# Fitting a minibinder to a Burkholderiaceae outer membrane lipoprotein

The site on this outer membrane lipoprotein posed a problem of mixed chemistry. Greasy strands and aromatic rings lay among charged side chains and polar loops, so a 68-residue minibinder had to cover hydrophobic surface without burying polar groups unpaired. All structures and outcomes here were computed, not measured.

Target sequence: MLYINWQPSRVCAVCATVILIAGCSTYQQHLANVFIGKNVDDVYARIGRPASVTQDSSDPTHPLKVQYWTNFHSNTQQDFVQTGSAYAGQVQVGQTAGGNGVAGMPILQNQYAPTGYYQTNTYRCSLTLKTDRSNTVVSASTEGPGCVDHLWWAEARNW

Starting binder: DEYDDLEERLRQILEEYKGNPDYQDLPVRVKVGDKEYPFRVRPKDFKDDIDEILLYILRQLDRKLKNQ

Here is the predicted structure of the unmutated complex.
């Protein structure tokens, strides 16, 4: 259920409320899951060759390759760090009643804008894909705080 | 799926609000189960690039989900 709290007569307030039913998975895992069912050669075209390939023979009737990527995209991000607020003027939120040929007085509300700085951070991502004998991806897992950016620019969401 | 719907709805809201004269400091509330995760977005910090703003929102949501 999507929930939009819209009040156009109010100053600077637009609320976007989105309800996620499957709160067990992260967005980065959602992006990685797009690789499941794909031929791994198509993955190579998007994010390059893996840093390592090993074998998973825990089920000898269904041996898998474990293919591992790390830091396969530019991992620099800018984050805004708010340290304060600064006065940004006034907006009229109403008016008093007028009379006797005199207009009412405006009712003003102070506005404040966030102040701060941008911090450039480096974020890592690791992606593990398991592939079967047909080179089909059968599982995907992610680790690291940078995987949304890595997978977003790999255009995983557009497959 | 829920994430594809989230992307589409957030993009629609950002496009609609882009013409609002108060488009300087957007409150965003994402509800996951019974919890709400509020944060604010200043579109000018991303040069009004909808994809960059959307990526920022989704990255922040992911960080909040990982910390629960």
């Amino acid at each position: 259920m999507l929930y939009i709290n819209w009040q156009p007569s109010r100053v600077c307030a637009v609320c976007a409320t989105v309800i996620l039913i499957a709160g067990c998975s992260t967005y980065q895992q959602h992006l990685a899951n797009v690789f499941i069912g794909k031929n791994v050669d198509d993955v190579y075209a998007r994010i390059g060759r893996p840093a390592s390939v090993t074998q998973d023979s825990s089920d000898p009737t269904h041996p898998l390759k474990v293919q591992y990527w790390t830091n396969f995209h530019s991992n620099t991000q800018q984050d805004f760090v708010q340290t304060g607020s600064a006065y940004a003027g006034q907006v009229q939120v109403g008016q008093t009643a007028g009379g006797n040929g005199v207009a009412g007085m405006p009712i003003l509300q102070n506005q404040y804008a966030p102040t701060g700085y941008y911090q450039t951070n480096t974020y890592r991502c690791s992606l593990t894909l398991k592939t079967d004998r047909s080179n089909t991806v059968v599982s995907a897992s992610t680790e690291g705080p940078g995987c949304v950016d890595h997978l977003w620019w790999a255009e995983a969401r557009n497959w | 799926d829920e994430y594809d719907d989230l992307e589409e709805r957030l993009r629609q809201i950002l496009e609609e609000y882009k013409g609002n004269p108060d488009y300087q400091d957007l409150p965003v509330r994402v509800k996951v189960g019974d919890k709400e995760y509020p944060f604010r977005v200043r579109p000018k910090d991303f040069k009004d690039d909808i994809d960059e703003i959307l990526l920022y929102i989704l990255r922040q949501l992911d960080r909040k989900l990982k910390n629960q």

Each round mutated the working design, the best binder so far, and was judged against it. Mutations always refer to the binder.

## Round 1: E2T/Y17F/L55Y

In the binder's first helix, E2 touched target L20 and Y17 touched target V14. In its second, L55 lay against target D149, W152 and W153. Edited by E2T/Y17F/L55Y, the binder was predicted to bind less strongly. No reliable pose emerged. Tyrosine may have crowded the tryptophans, but no mutation could be blamed individually.

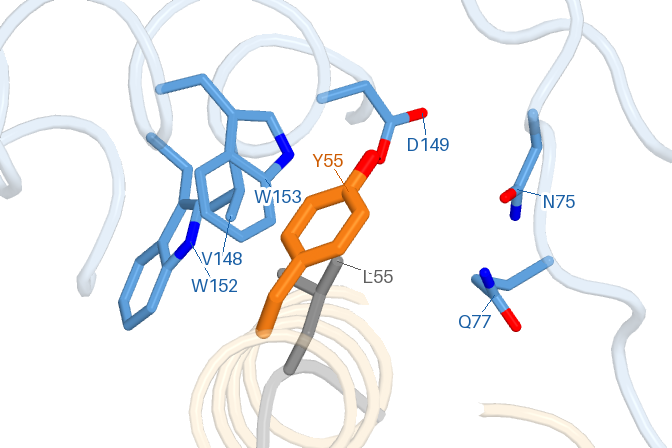
L55Y near target D149, W152 and W153, with the old side chain gray, the new one orange and target residues blue. The close-ups each come from a single predicted structure, whose polar contacts are dashed; the text follows the consensus of the predictions, so the two can differ.

## Round 2: L58Q

L58, in the second helix, packed against target Y27 and W152. For predicted binding, L58Q was severely detrimental. The binder could not be placed with confidence, probably because a polar amide suited this aromatic patch poorly.

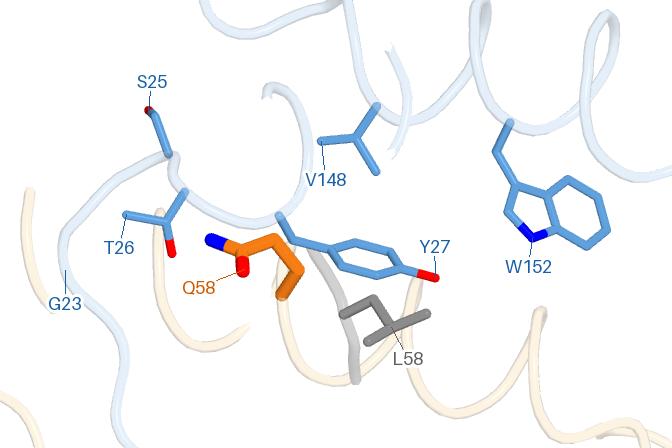
L58Q near target Y27, V148 and W152.

## Round 3: L55V

This time the leucine facing target D149, W152 and W153 was shortened. L55V was classed as enhancing predicted affinity and became the working design.

Valine kept those partners, suggesting that a compact hydrophobic group fitted more comfortably. Elsewhere, binder E7 gained a salt bridge to target R157, binder D25 hydrogen-bonded to target Y118, and binder R40 replaced R42 against target F80.

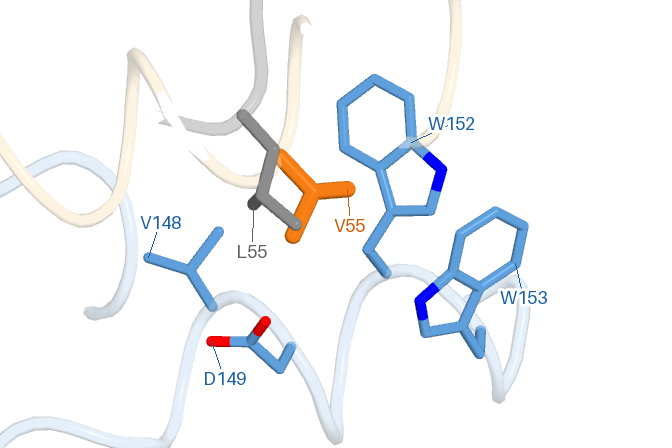
L55V near target D149, W152 and W153.

## Round 4: R29T

R29, in the binder's first strand, paired its backbone with target A16 and hydrogen-bonded to target Q111. Upon R29T, the complex was predicted to form about as readily, and R29 stayed. Threonine only grazed target T17 and V18, so arginine's contacts seemed dispensable.

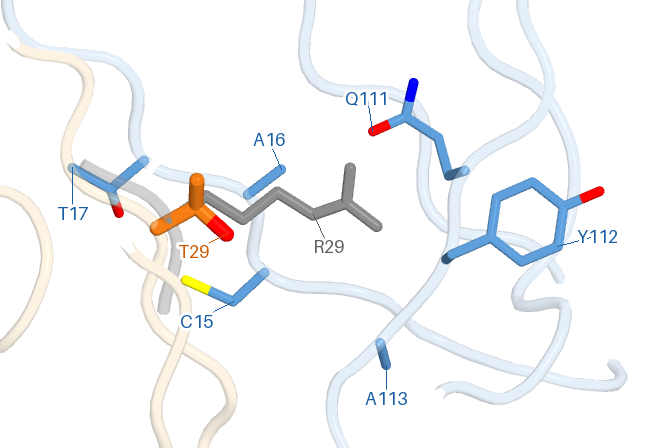
R29T near target A16, T17 and Q111.

## Round 5: V28P

V28, in the same strand, had no lasting contact with the target. With V28P, the binder was expected to grip worse. Proline reached target W6, but binder L6 and Y17 lost target V18 and V14. Lacking a backbone NH, proline may have distorted the strand.

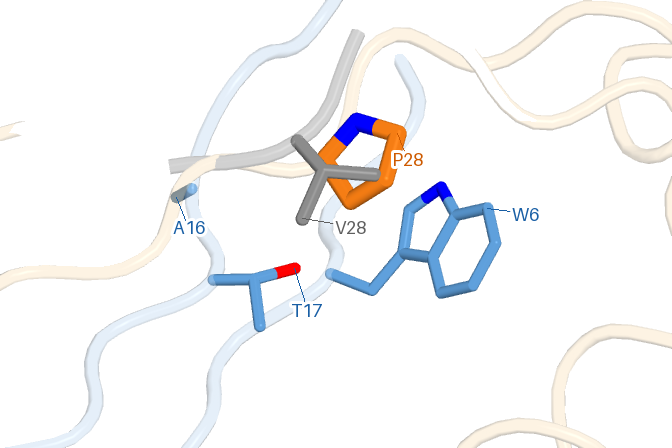
V28P near target W6, A16 and T17.

## Round 6: L10I/D45R/K66H

Binder L10 brushed target V18, and loop residue D45 hydrogen-bonded to target Q78. Near the binder's C-terminus, K66 touched target T26 and bonded to the backbone of target G144. Given L10I/D45R/K66H, the binder was predicted to bind about as strongly, and the set was dropped.

In a shifted pose, isoleucine met target I4, while arginine and histidine lay against target Q78 and T26 without the old hydrogen bonds. Gains and losses may have cancelled.

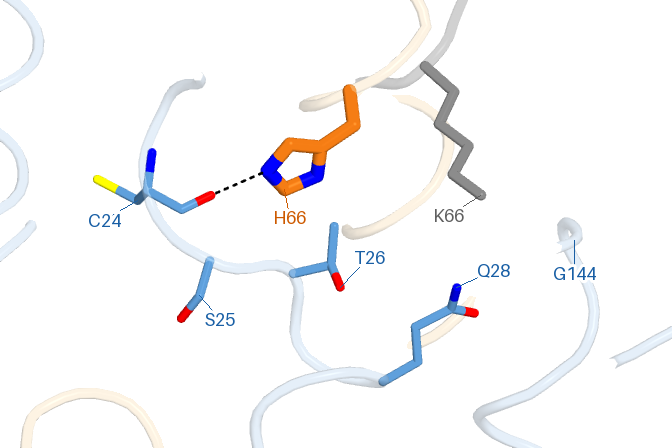
K66H near target T26, Q28 and G144.

## Round 7: R42L

R42, in a binder loop, rested on target Y118. As far as modelled binding went, R42L was detrimental. Leucine contacted target F80 instead, binder R40 lost that ring, and binder D25 lost its bond to target Y118. Arginine's reach perhaps mattered more here than added hydrophobicity.

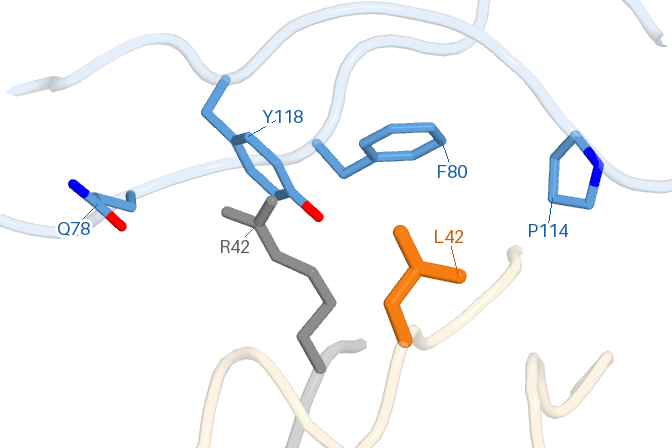
R42L near target F80, P114 and Y118.

## Round 8: L10F/L54F/V55F

Binder L10 skimmed target V18, L54 packed on target W152, and V55 contacted target D149, W152 and W153. The computed verdict on L10F/L54F/V55F was affinity-reducing.

Binder F10 and F54 found no steady partners, while F55 lay against target V148 and both tryptophans. The rings may have been too bulky, though their effects were not separated.

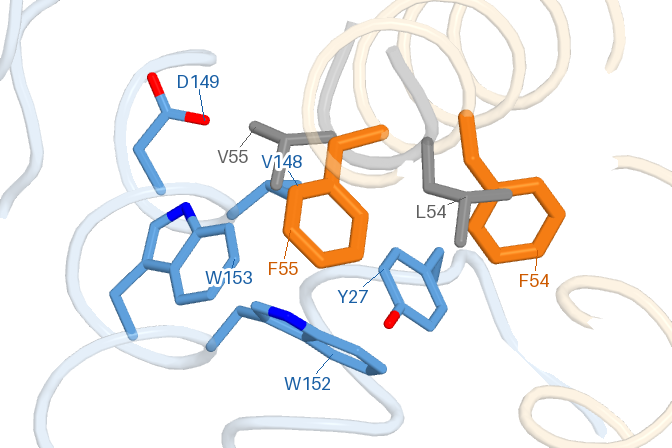
V55F and L54F near target V148, W152 and W153.

## Round 9: R40N

R40, in the binder's second strand, packed on target F80 and P114 and bonded to the latter's backbone. After R40N, the modelled complex formed about as readily, so R40 remained. Asparagine kept the target P114 contacts and added a bond from its backbone to target Y118, perhaps offsetting the loss of target F80.

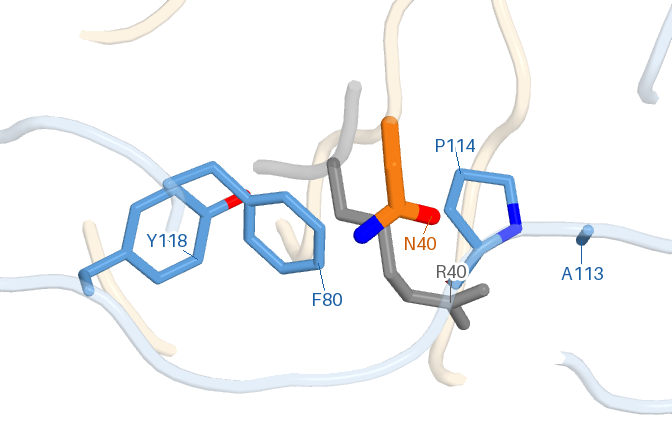
R40N near target F80, P114 and Y118.

## Round 10: R59N

R59, in the second helix, formed salt bridges with target D79 and D149 and hydrogen-bonded to target Q77. With R59N, the predicted grip was about the same, and the mutation was not kept.

The pose shifted, and asparagine bonded to the backbone of target P145, V148 and D149. These neutral bonds apparently compensated for the salt bridges.

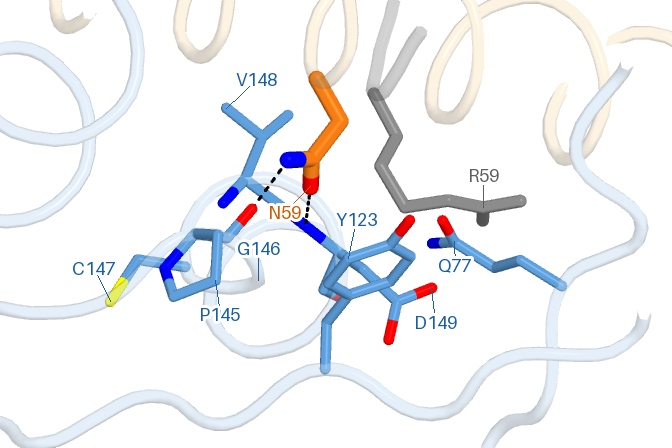
R59N near target Q77, P145, V148 and D149.

## Round 11: D4Q

D4, early in the first helix, made only glancing contact with target H30. Carrying D4Q, the binder was expected to bind just as strongly, so D4 stayed. Glutamine found no regular partner, consistent with a peripheral position.

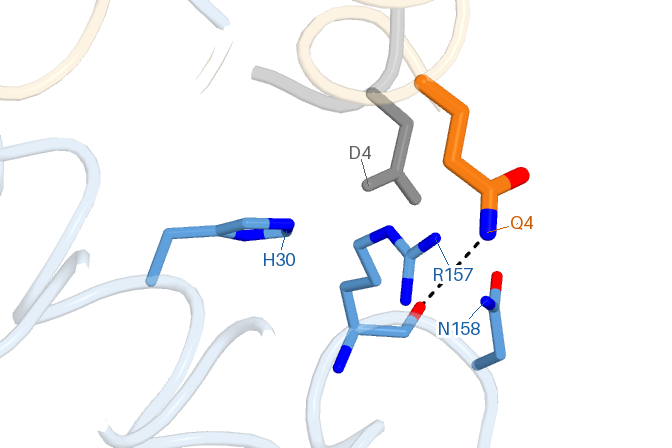
D4Q near target H30 and R157.

## Round 12: L6Y/E7R/P38E

Binder L6 packed on target V18 and L20, and P38 on target P114. Binder E7 engaged target Y27 and W152 and formed a salt bridge with target R157. L6Y/E7R/P38E was highly detrimental to predicted binding.

No dependable pose was found. Repulsion between binder R7 and target R157 was plausible, but either accompanying mutation could have spoiled the packing.

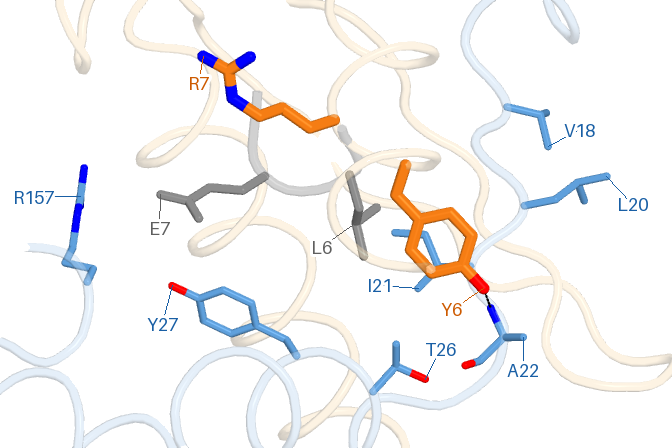
L6Y and E7R near target V18, L20, Y27 and R157.

## Round 13: Q60K

Q60, in the second helix, hydrogen-bonded to target D79. The prediction classed Q60K as affinity-neutral, and it was set aside. Lysine made a salt bridge with that aspartate, but the pose shifted and contacts with target V14 and V18 disappeared, possibly cancelling the gain.

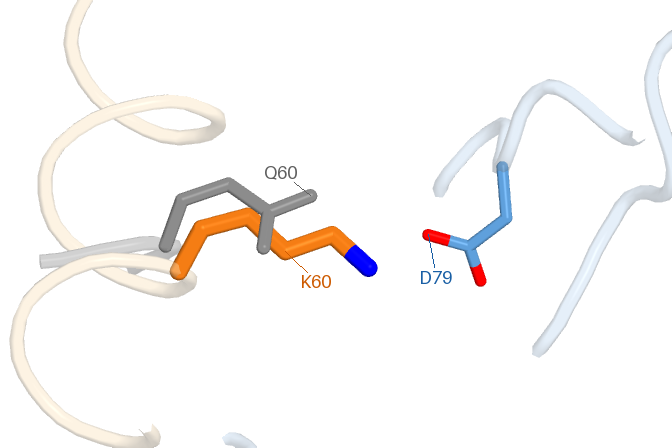
Q60K near target D79, with the old binder laid onto the new pose.

## Round 14: E7Q/R40Q/Q60E

Binder E7 paired with target R157, R40 bonded to the backbone of target P114, and Q60 bonded to target D79. Upon E7Q/R40Q/Q60E, the complex was predicted to form less readily.

Binder Q7 kept target Y27 and W152 but lost the salt bridge, Q40 kept its packing but lost the hydrogen bond, and E60 placed negative charge beside target D79. Any of these could have contributed.

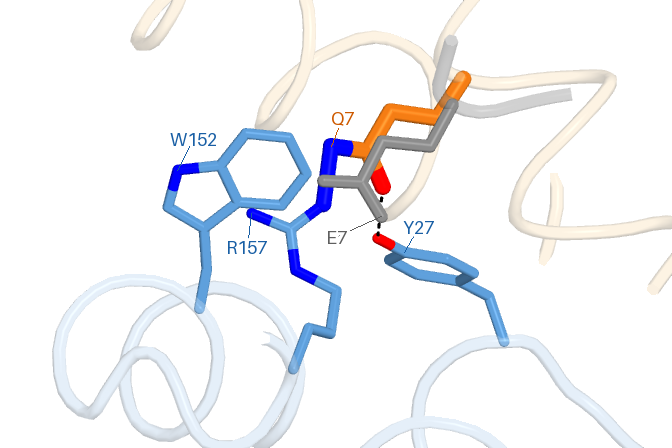
E7Q near target Y27, W152 and R157.

## Round 15: K31L

K31, in the first strand, touched target T17 and paired its backbone with target V18. With K31L, the modelled grip was essentially unchanged, and K31 was retained. In a shifted pose, leucine's backbone paired with target I4 and W6, apparently trading one strand pairing for a comparable one.

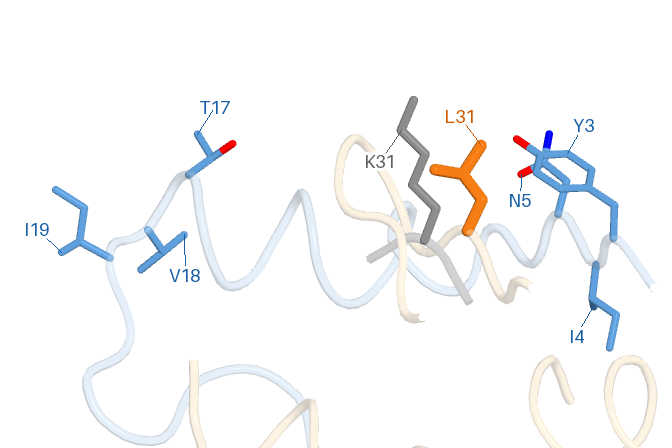
K31L near target I4, N5, T17 and V18.

## Round 16: R59Q

R59 still bridged target D79 and D149 and bonded to target Q77. Edited by R59Q, the binder was predicted to bind more strongly, and it became the working design.

The pose shifted. Glutamine bonded to the backbone of target P145 and D149 and packed on target P145, G146 and V148. Unlike the shorter asparagine, it also kept the bond to target Q77, which may explain its advantage.

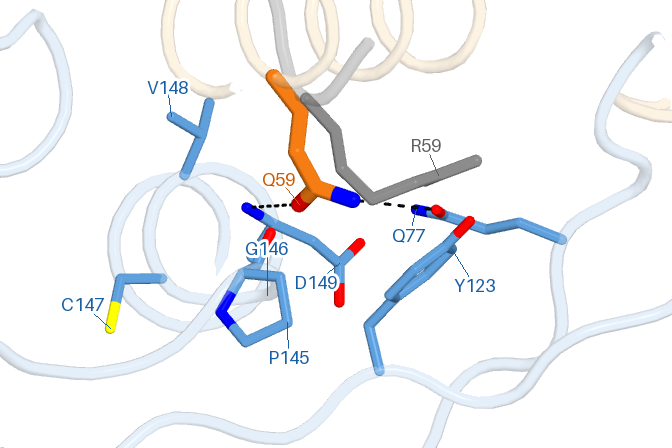
R59Q near target Q77, P145, V148 and D149.

## Round 17: P27T/L58F/Q60R

In the working design, binder P27 touched target M1 and paired with the backbone of target L2. Binder L58 packed on target Y27, and Q60 scarcely reached target D79. For predicted binding, P27T/L58F/Q60R was beneficial, and all three mutations were kept.

The pose shifted again. Threonine, which has the backbone NH that proline lacks, paired with target V14, and binder R29 regained its pairing with target A16. Phenylalanine stayed against target Y27, while arginine formed a salt bridge with target D79 and bonded to the backbone of target F80. Each looked chemically helpful, but none was tested alone.

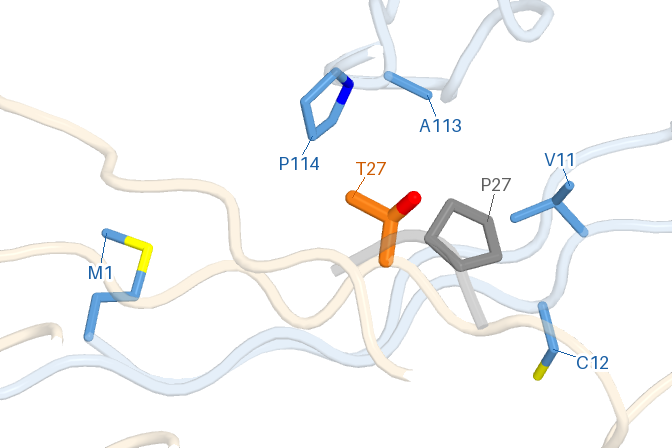
P27T near target M1, V11 and C12.

## The final design

The best binder overall carried P27T/L55V/L58F/R59Q/Q60R. Its predicted binding was far better than the starting design's, and its interface was modelled with confidence.

Final binder: DEYDDLEERLRQILEEYKGNPDYQDLTVRVKVGDKEYPFRVRPKDFKDDIDEILVYIFQRLDRKLKNQ

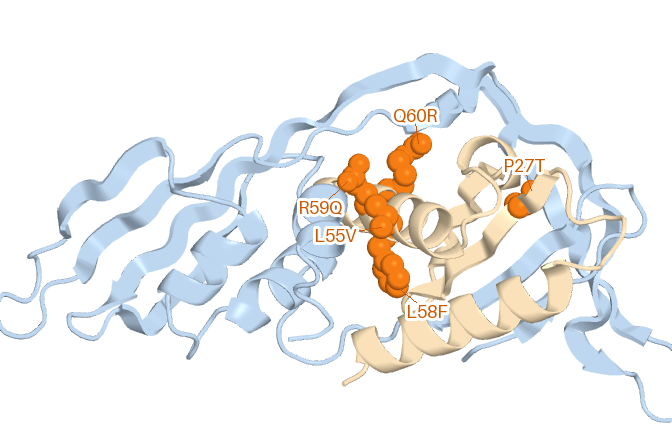
The whole final complex, with the target pale blue, the binder pale orange and side chains that differ from the start as orange spheres.

## What this target wants

The predictions favored a second helix that met target Y27, W152 and W153 with hydrophobic side chains: compact valine at binder position 55, and leucine or phenylalanine at 58. At binder 59, they favored a neutral amide long enough to reach both target Q77 and the backbone around target P145.

The best model also had complementary charges, with binder E7 facing target R157 and binder R60 facing target D79, although lysine alone at 60 brought no predicted gain. Binder positions 27, 29 and 31 paired with the target strand through their backbones, and the side chains at 29 and 31 tolerated replacement. Arginine was preferred to leucine at binder 42, beside target Y118.

The predictions argued against glutamine at binder 58 and proline at 28. Less certainly, since these appeared only in combinations, they disfavored aromatic rings at binder 55, losing the negative charge at 7, and adding one at 60.